The target was a PNPLA domain-containing protein from Gammaproteobacteria: MESNILEGVVIGASGGSIAGITVYLIQYLHQKARDFLEMRRINEWLKENSTGGKWRSTRAIASWTNLPEDRVQYLCSKDKEIKLSTGENEGLWGHRESVYLTDC

The starting antibody Fv, with VH and VL each numbered sequentially, was: VH: QVQLVQSGAEVKKPGASVKVSCKASGYTFDEYPIHWVRQAPGQGLEWMGYILPYYNRTKYAQNFQDRVTMTRDTSISTAYMELSRLRSDDTAVYYCARGIDDPHLANYFAYWGQGTTVTVSS VL: DIVMSQSPSSLSASVGDRVTITCKSSQSLYDDDQDKNFLAWYQQKPGKSPKLLIYWASRRASGVPDRFSGSGSGTDFTLTISSLQPEDFATYYCQQTYNGITFGQGTKLEIK

Co-folded model of the target and the binder:
């Protein structure tokens, strides 16, 4: 009786800790997958829409990619291919390659 | 002091090719596109295309798409424009140009080469 | 393609005159996001390369005298020389950079 109770407590505590770690890992991986997919969506839109010196506001990106503005600002700041403008037109985003391009 | 220095005048026959060079100095060559613009005698300016040296990325105006090739040699900071299957109406001055230093302003040409006269005659 | 039309094609004026050159585009050059019109003005003297005067429709390039000013928005743009100087006799071109790159056909400014 005591060993069965103790075994049950040990198994239950270990099972609870494994379940908690598992839920955390699933949530973490889900968050990373979402970040990747949303960042790709922003990146691809900017690649096509920040050509010819047409840098884009956080609001424009949010509207076209269907994401909240704070989410867009966060993801743009993490993408190495997305540049934040400085100087006279500061606070706009552009794809590092596309801002030099022009459509023909 | 950005400078763009072009190769000398060329005289060509119809059907030939011409390759004009544009040597850049006074800035980091890779960072800025080089545009090519031509001007026929007594006519206006016609944009031909650009090359972005860092990516070796080119875009050509539709009228030149099948006849123009733009290349670069980053080791000598030089861009090239080659126009093939020349016609008499290709007689023009050919300019290379670069935009203002600010990336927002890459298509506003603050720096120009001296021009290269290409004459196509039979 | 965005077509750029300048008027007049030529004009004669005297030193000290106020000169106005217009440029019309077949499409709007205004970008809401940057709040800028993607239009430039160039000056070209015979045998010389073009010189950038104005960008974003109204912004003077470095080293351009105050007598040169640009205005307009959307499809209608104006270059103004407030007091014409002897060195201002040249051909003037507008340029759109909104979609592709297209120049106007030029306006030749001659001494009267």

All structures and binding outcomes described here were computed predictions, not measurements.

## Mutant 1: VH P33L

VH P33, in CDR-H1, rested against target Y100. Changing it to leucine was predicted to weaken binding, so the starting design remained the parent. The mutant could not be placed reliably on the target; leucine may have been too long to fit beside the tyrosine.

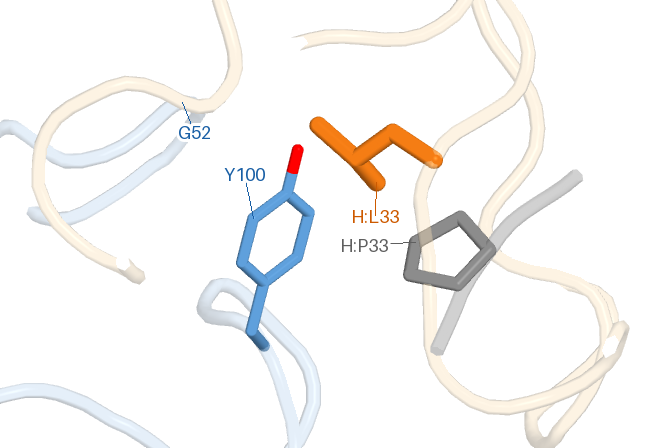
VH P33L is shown near target G52 and Y100, with the old side chain gray, the new one orange and target residues blue. Only one of the repeated predictions is pictured each time, with dashes for its possible hydrogen bonds; only those that persist from model to model count as bonds in the text.

## Mutant 2: VL N99F

VL N99, in CDR-L3, only grazed target K54 and D103. With N99F applied, predicted binding was maintained, and the parent was kept. The phenylalanine found no lasting contact, suggesting that this side chain contributed little.

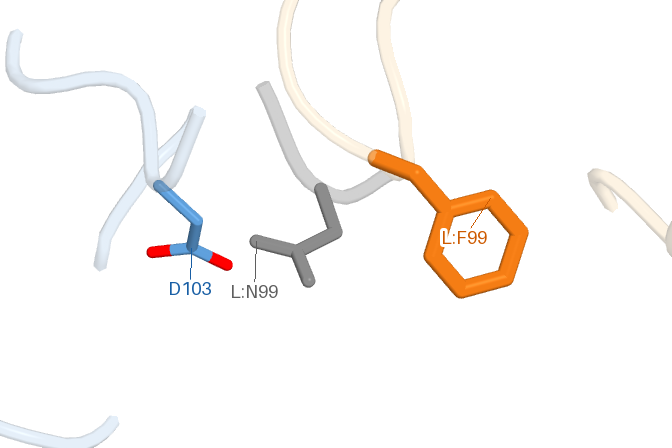
VL N99F is shown beside target D103.

## Mutant 3: VH P33S and R57Y

These changes replaced VH P33, against target Y100, and VH R57, which formed a salt bridge from CDR-H2 to target E97. Modelled binding was far worse than the parent's. No dependable complex emerged, and losing proline's rigidity, the charge pair or both could have been responsible.

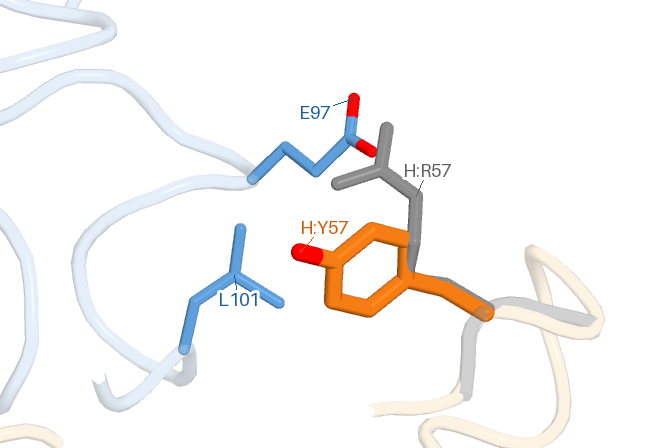
VH R57Y, laid onto the parent's pose, is shown with target E97 and L101.

## Mutant 4: VH P33V and VL G100R

VH P33 touched target Y100, while the backbone of VL G100 hydrogen-bonded to target T102 and D103. With both changes engineered in, the Fv was expected to be an unchanged partner, and neither was kept. Valine preserved the tyrosine contact, perhaps because it is closer to proline in size than leucine is. Arginine made no stable contact, so those backbone bonds appeared dispensable.

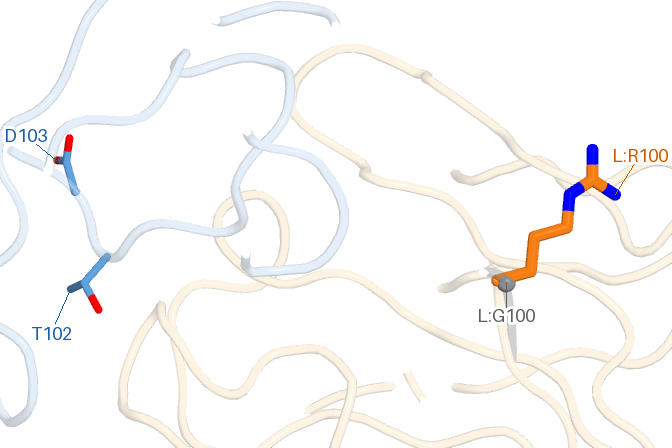
VL G100R is shown with target T102 and D103.

## Mutant 5: VH A106S

VH A106, in CDR-H3, also lay against target Y100. The A106S mutant showed computed binding on par with the parent and was set aside. Serine, only slightly larger than alanine, held the same contact.

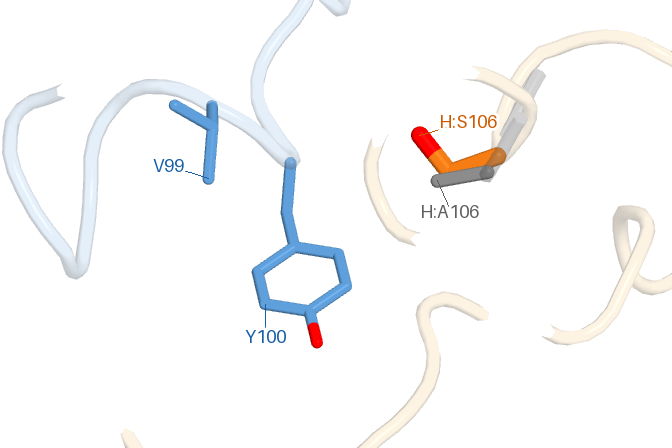
VH A106S is shown beside target V99 and Y100.

## Mutant 6: VH N107Q

VH N107 brushed target G52, Y100, L101 and T102. Adding N107Q made no appreciable difference to predicted binding, and the parent stood. The longer amide hydrogen-bonded to the backbone of target G52, but VL G100 lost its bond to target T102, possibly offsetting the gain.

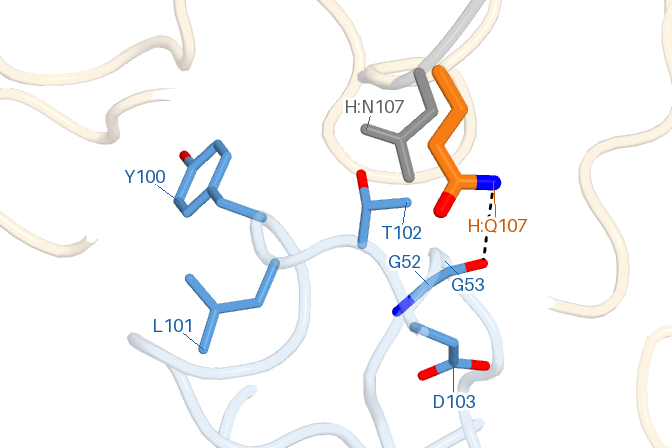
VH N107Q is shown among target G52, G53 and Y100 through D103.

## Mutant 7: VL D33N

VL D33, in CDR-L1, leaned on target R56 and hydrogen-bonded to the backbone and side chain of target S57. With D33N applied, modelled binding held level, and the change was not retained. Asparagine kept the packing and the backbone bond, suggesting that a small polar group could serve without a negative charge.

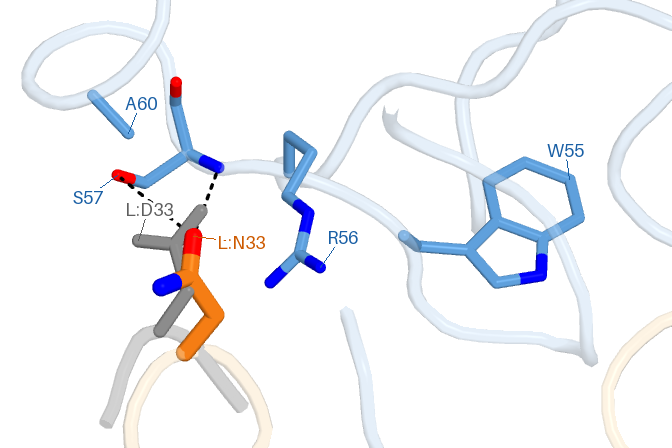
VL D33N is shown with target W55, R56, S57 and A60.

## Mutant 8: VL W56E and R59E

In CDR-L2, VL W56 packed against target E88, and VL R59 formed a salt bridge with it. Predicted binding after both became glutamate was worse than the parent's. The binding geometry was uncertain, but placing acids beside target E88 probably turned attraction into repulsion.

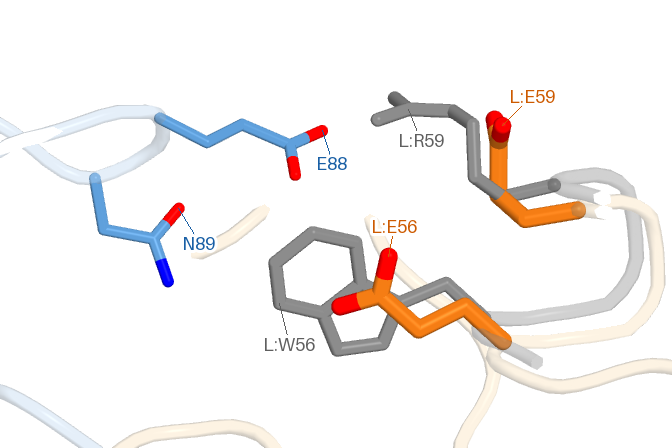
VL W56E and R59E are shown near target E88 and N89.

## Mutant 9: VH A106M and VL K36N

VH A106 contacted target Y100, whereas VL K36 scarcely reached target N89. Together, the changes left the Fv an equivalent partner in the model, and neither was adopted. Methionine still met target Y100, although VH P103 lost that contact and gained a backbone hydrogen bond to target W55. CDR-H3 seemed to adjust around the flexible side chain.

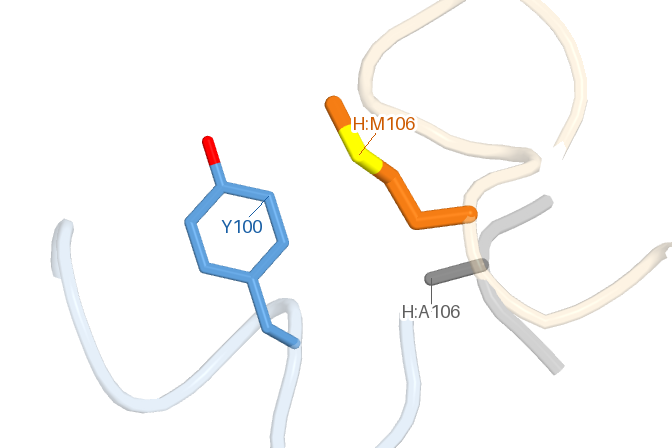
VH A106M is shown beside target Y100.

## Mutant 10: VL Q34Y

VL Q34, in CDR-L1, lay against target K54, W55 and L92, hydrogen-bonding to target N89 and the backbone of target G53. The Q34Y mutant showed stronger predicted binding and became the parent. Tyrosine gave up target G53 and K54 but kept the other contacts and added packing against target N89. Nearby, VL D33 gained a salt bridge to target R56. That bridge had also appeared in neutral mutants, so the likelier explanation was the ring's fit against a partly hydrophobic patch.

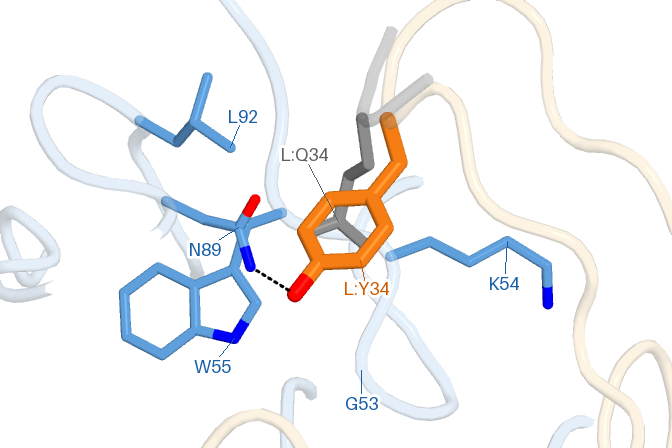
VL Q34Y is shown with target G53, K54, W55, N89 and L92.

## Mutant 11: VH Y55R and VL F38Y

VH Y55 touched target E97, and VL F38 covered target G53 and K54. Adding both changes was expected to make binding much weaker than the new parent's. No convincing complex was obtained. The added hydroxyl may have crowded the target loop, or arginine may have sacrificed useful aromatic packing.

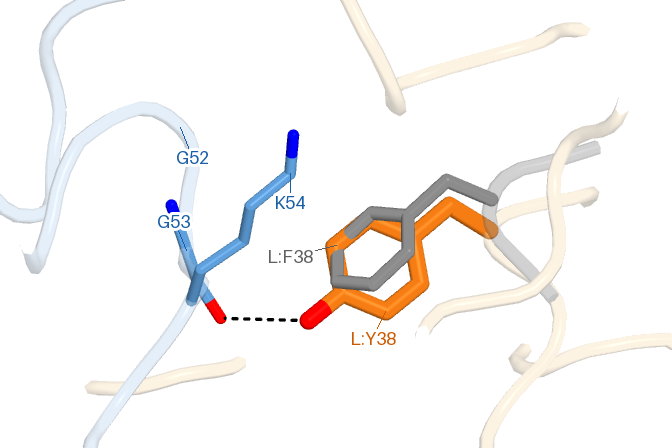
VL F38Y is shown beside target G52, G53 and K54.

## Mutant 12: VH Y50N and H104M

In this parent, VH Y50 met target L101, and VH H104 met target W55 and S85. With both changes applied, computed binding was reduced. The new contacts were uncertain, but each change removed a ring, and either could have cost packing surface.

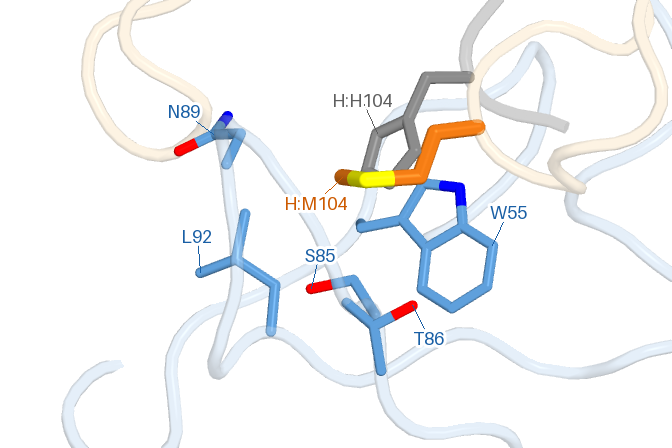
VH H104M is shown among target W55, S85, T86, N89 and L92.

## Mutant 13: VL D33M

VL D33 now paired with target R56 while still hydrogen-bonding to target S57. Predicted binding after D33M was far worse than the parent's. Although the mutant had no reliable placement, the comparison with asparagine was instructive. Both replacements removed the charge, so methionine's greater length and poor hydrogen bonding were the probable faults.

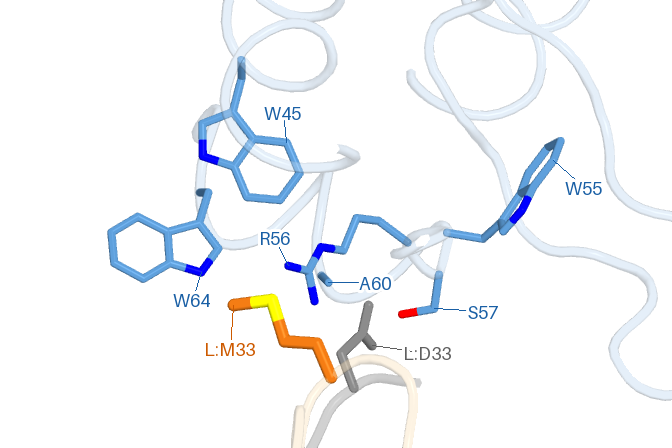
VL D33M is shown with target residues including W55, R56 and S57.

## Mutant 14: VL W56Q and Y98I

VL W56 by now only skimmed target E88 and N89, while VL Y98 held target K54 through packing and a backbone hydrogen bond. Engineering in both changes made the Fv a much looser partner in the model. No trustworthy arrangement emerged. Losing the ring against target K54 was a plausible cause, but neither change was tested alone.

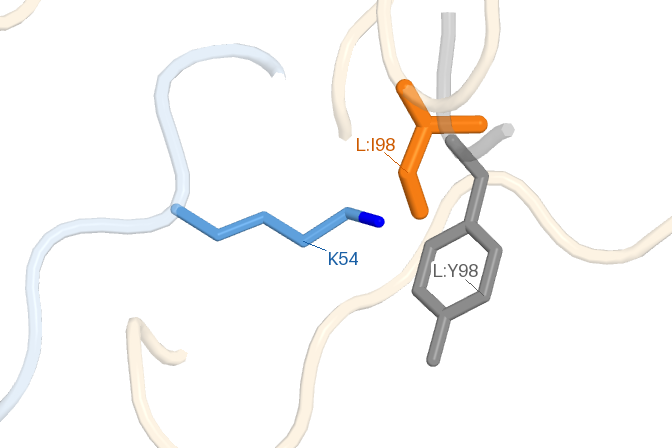
VL Y98I is shown beside target K54.

## Mutant 15: VH F29S

VH F29, in CDR-H1, had no persistent contact with the target. The F29S mutant showed much stronger predicted binding and became the parent, retaining VL Q34Y. Serine made no steady contact either, but VH E31 and Y32 now reached target Y100, and VH P103 packed against target W55. VL Y34 lost its hydrogen bond to target N89. Phenylalanine at this position commonly anchors CDR-H1 in the domain core, so removing it may have let the loop settle against the target.

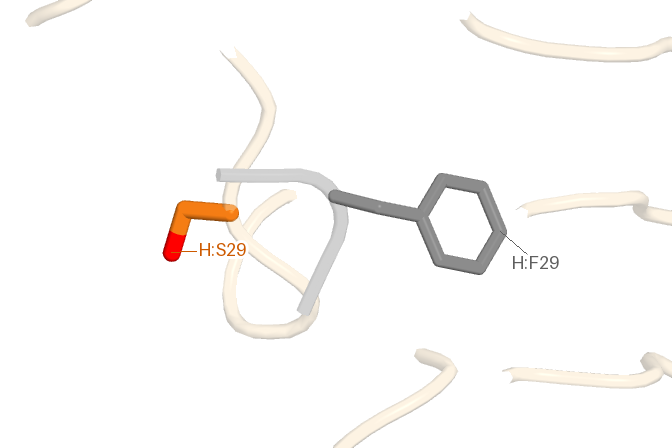
VH F29S is shown with no target residue close enough to draw.

## Mutant 16: VH A106L

VH A106 still rested on target Y100. Adding A106L was predicted to make binding far weaker. Leucine kept that contact and also reached target G52, G53 and V99, but VH P33 lost target Y100, VH W47 lost target T102, and VH H104 lost a hydrogen bond to target W55. Its branched bulk may have wedged the surfaces apart, whereas small serine and flexible methionine had been accommodated in an earlier parent.

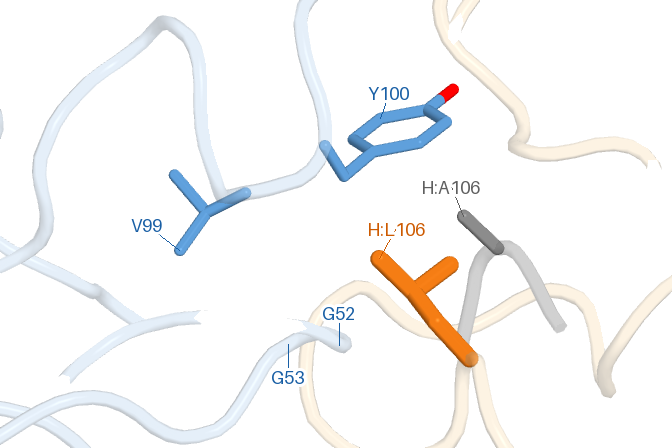
VH A106L is shown with target G52, G53, V99 and Y100.

## Mutant 17: VH Y32S and A106P

VH Y32 and A106 both bordered target Y100. With Y32S and A106P applied, modelled binding was enhanced, and both were kept. Each new residue still touched target Y100. VH R57 gained packing against target L101, and VH K59 traded target C104 for a salt bridge with target D103, while VH W47 lost target T102 and C104. Serine may have made room, and proline may have stiffened CDR-H3, but their contributions could not be separated.

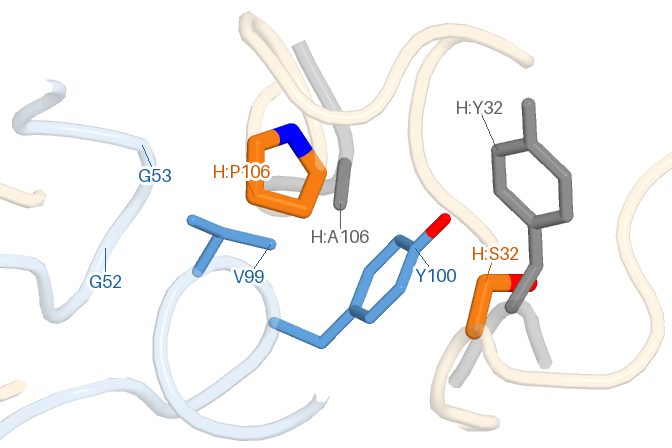
VH Y32S and A106P are shown with target G52, G53, V99 and Y100.

## What the predictions favored

The best design combined VL Q34Y with VH F29S, Y32S and A106P, and was predicted to bind far better than the starting Fv: VH: QVQLVQSGAEVKKPGASVKVSCKASGYTSDESPIHWVRQAPGQGLEWMGYILPYYNRTKYAQNFQDRVTMTRDTSISTAYMELSRLRSDDTAVYYCARGIDDPHLPNYFAYWGQGTTVTVSS VL: DIVMSQSPSSLSASVGDRVTITCKSSQSLYDDDYDKNFLAWYQQKPGKSPKLLIYWASRRASGVPDRFSGSGSGTDFTLTISSLQPEDFATYYCQQTYNGITFGQGTKLEIK

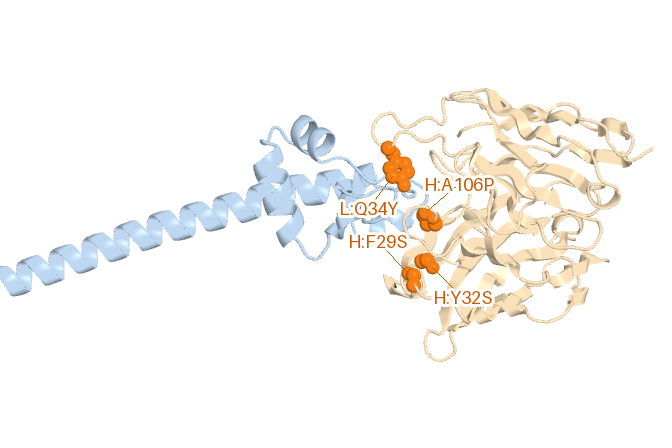
The final complex is shown with the target pale blue, the binder pale orange and the changed side chains as orange spheres.

The predictions favored compact residues around target Y100. In the confidently modelled final complex, VH S32, P33, P103 and P106 packed against its ring, as did VH E31, and VH S29 now hydrogen-bonded to it. Elsewhere, aromatic side chains appeared suitable: VL Y34 and VH H104 against target W55 and N89, VL F38 and Y98 against target K54, and VH Y50 against target L101.

Complementary charges completed the interface. VL D31 and D33 paired with target R56, VH E31 with target R96, VH R57 with target E97, VH K59 with target D103, and VL R59 with target E88. At VL position 33, a short side chain able to hydrogen-bond to target S57 seemed more important than the charge itself.

The predictions disfavored leucine at VH positions 33 and 106 and methionine at VL position 33. Paired changes also argued, less specifically, against acids facing target E88 and against stripping aromatic rings from the surfaces that met target K54, W55 and L101. Extra bulk appeared useful only where the neighboring residues could still fit.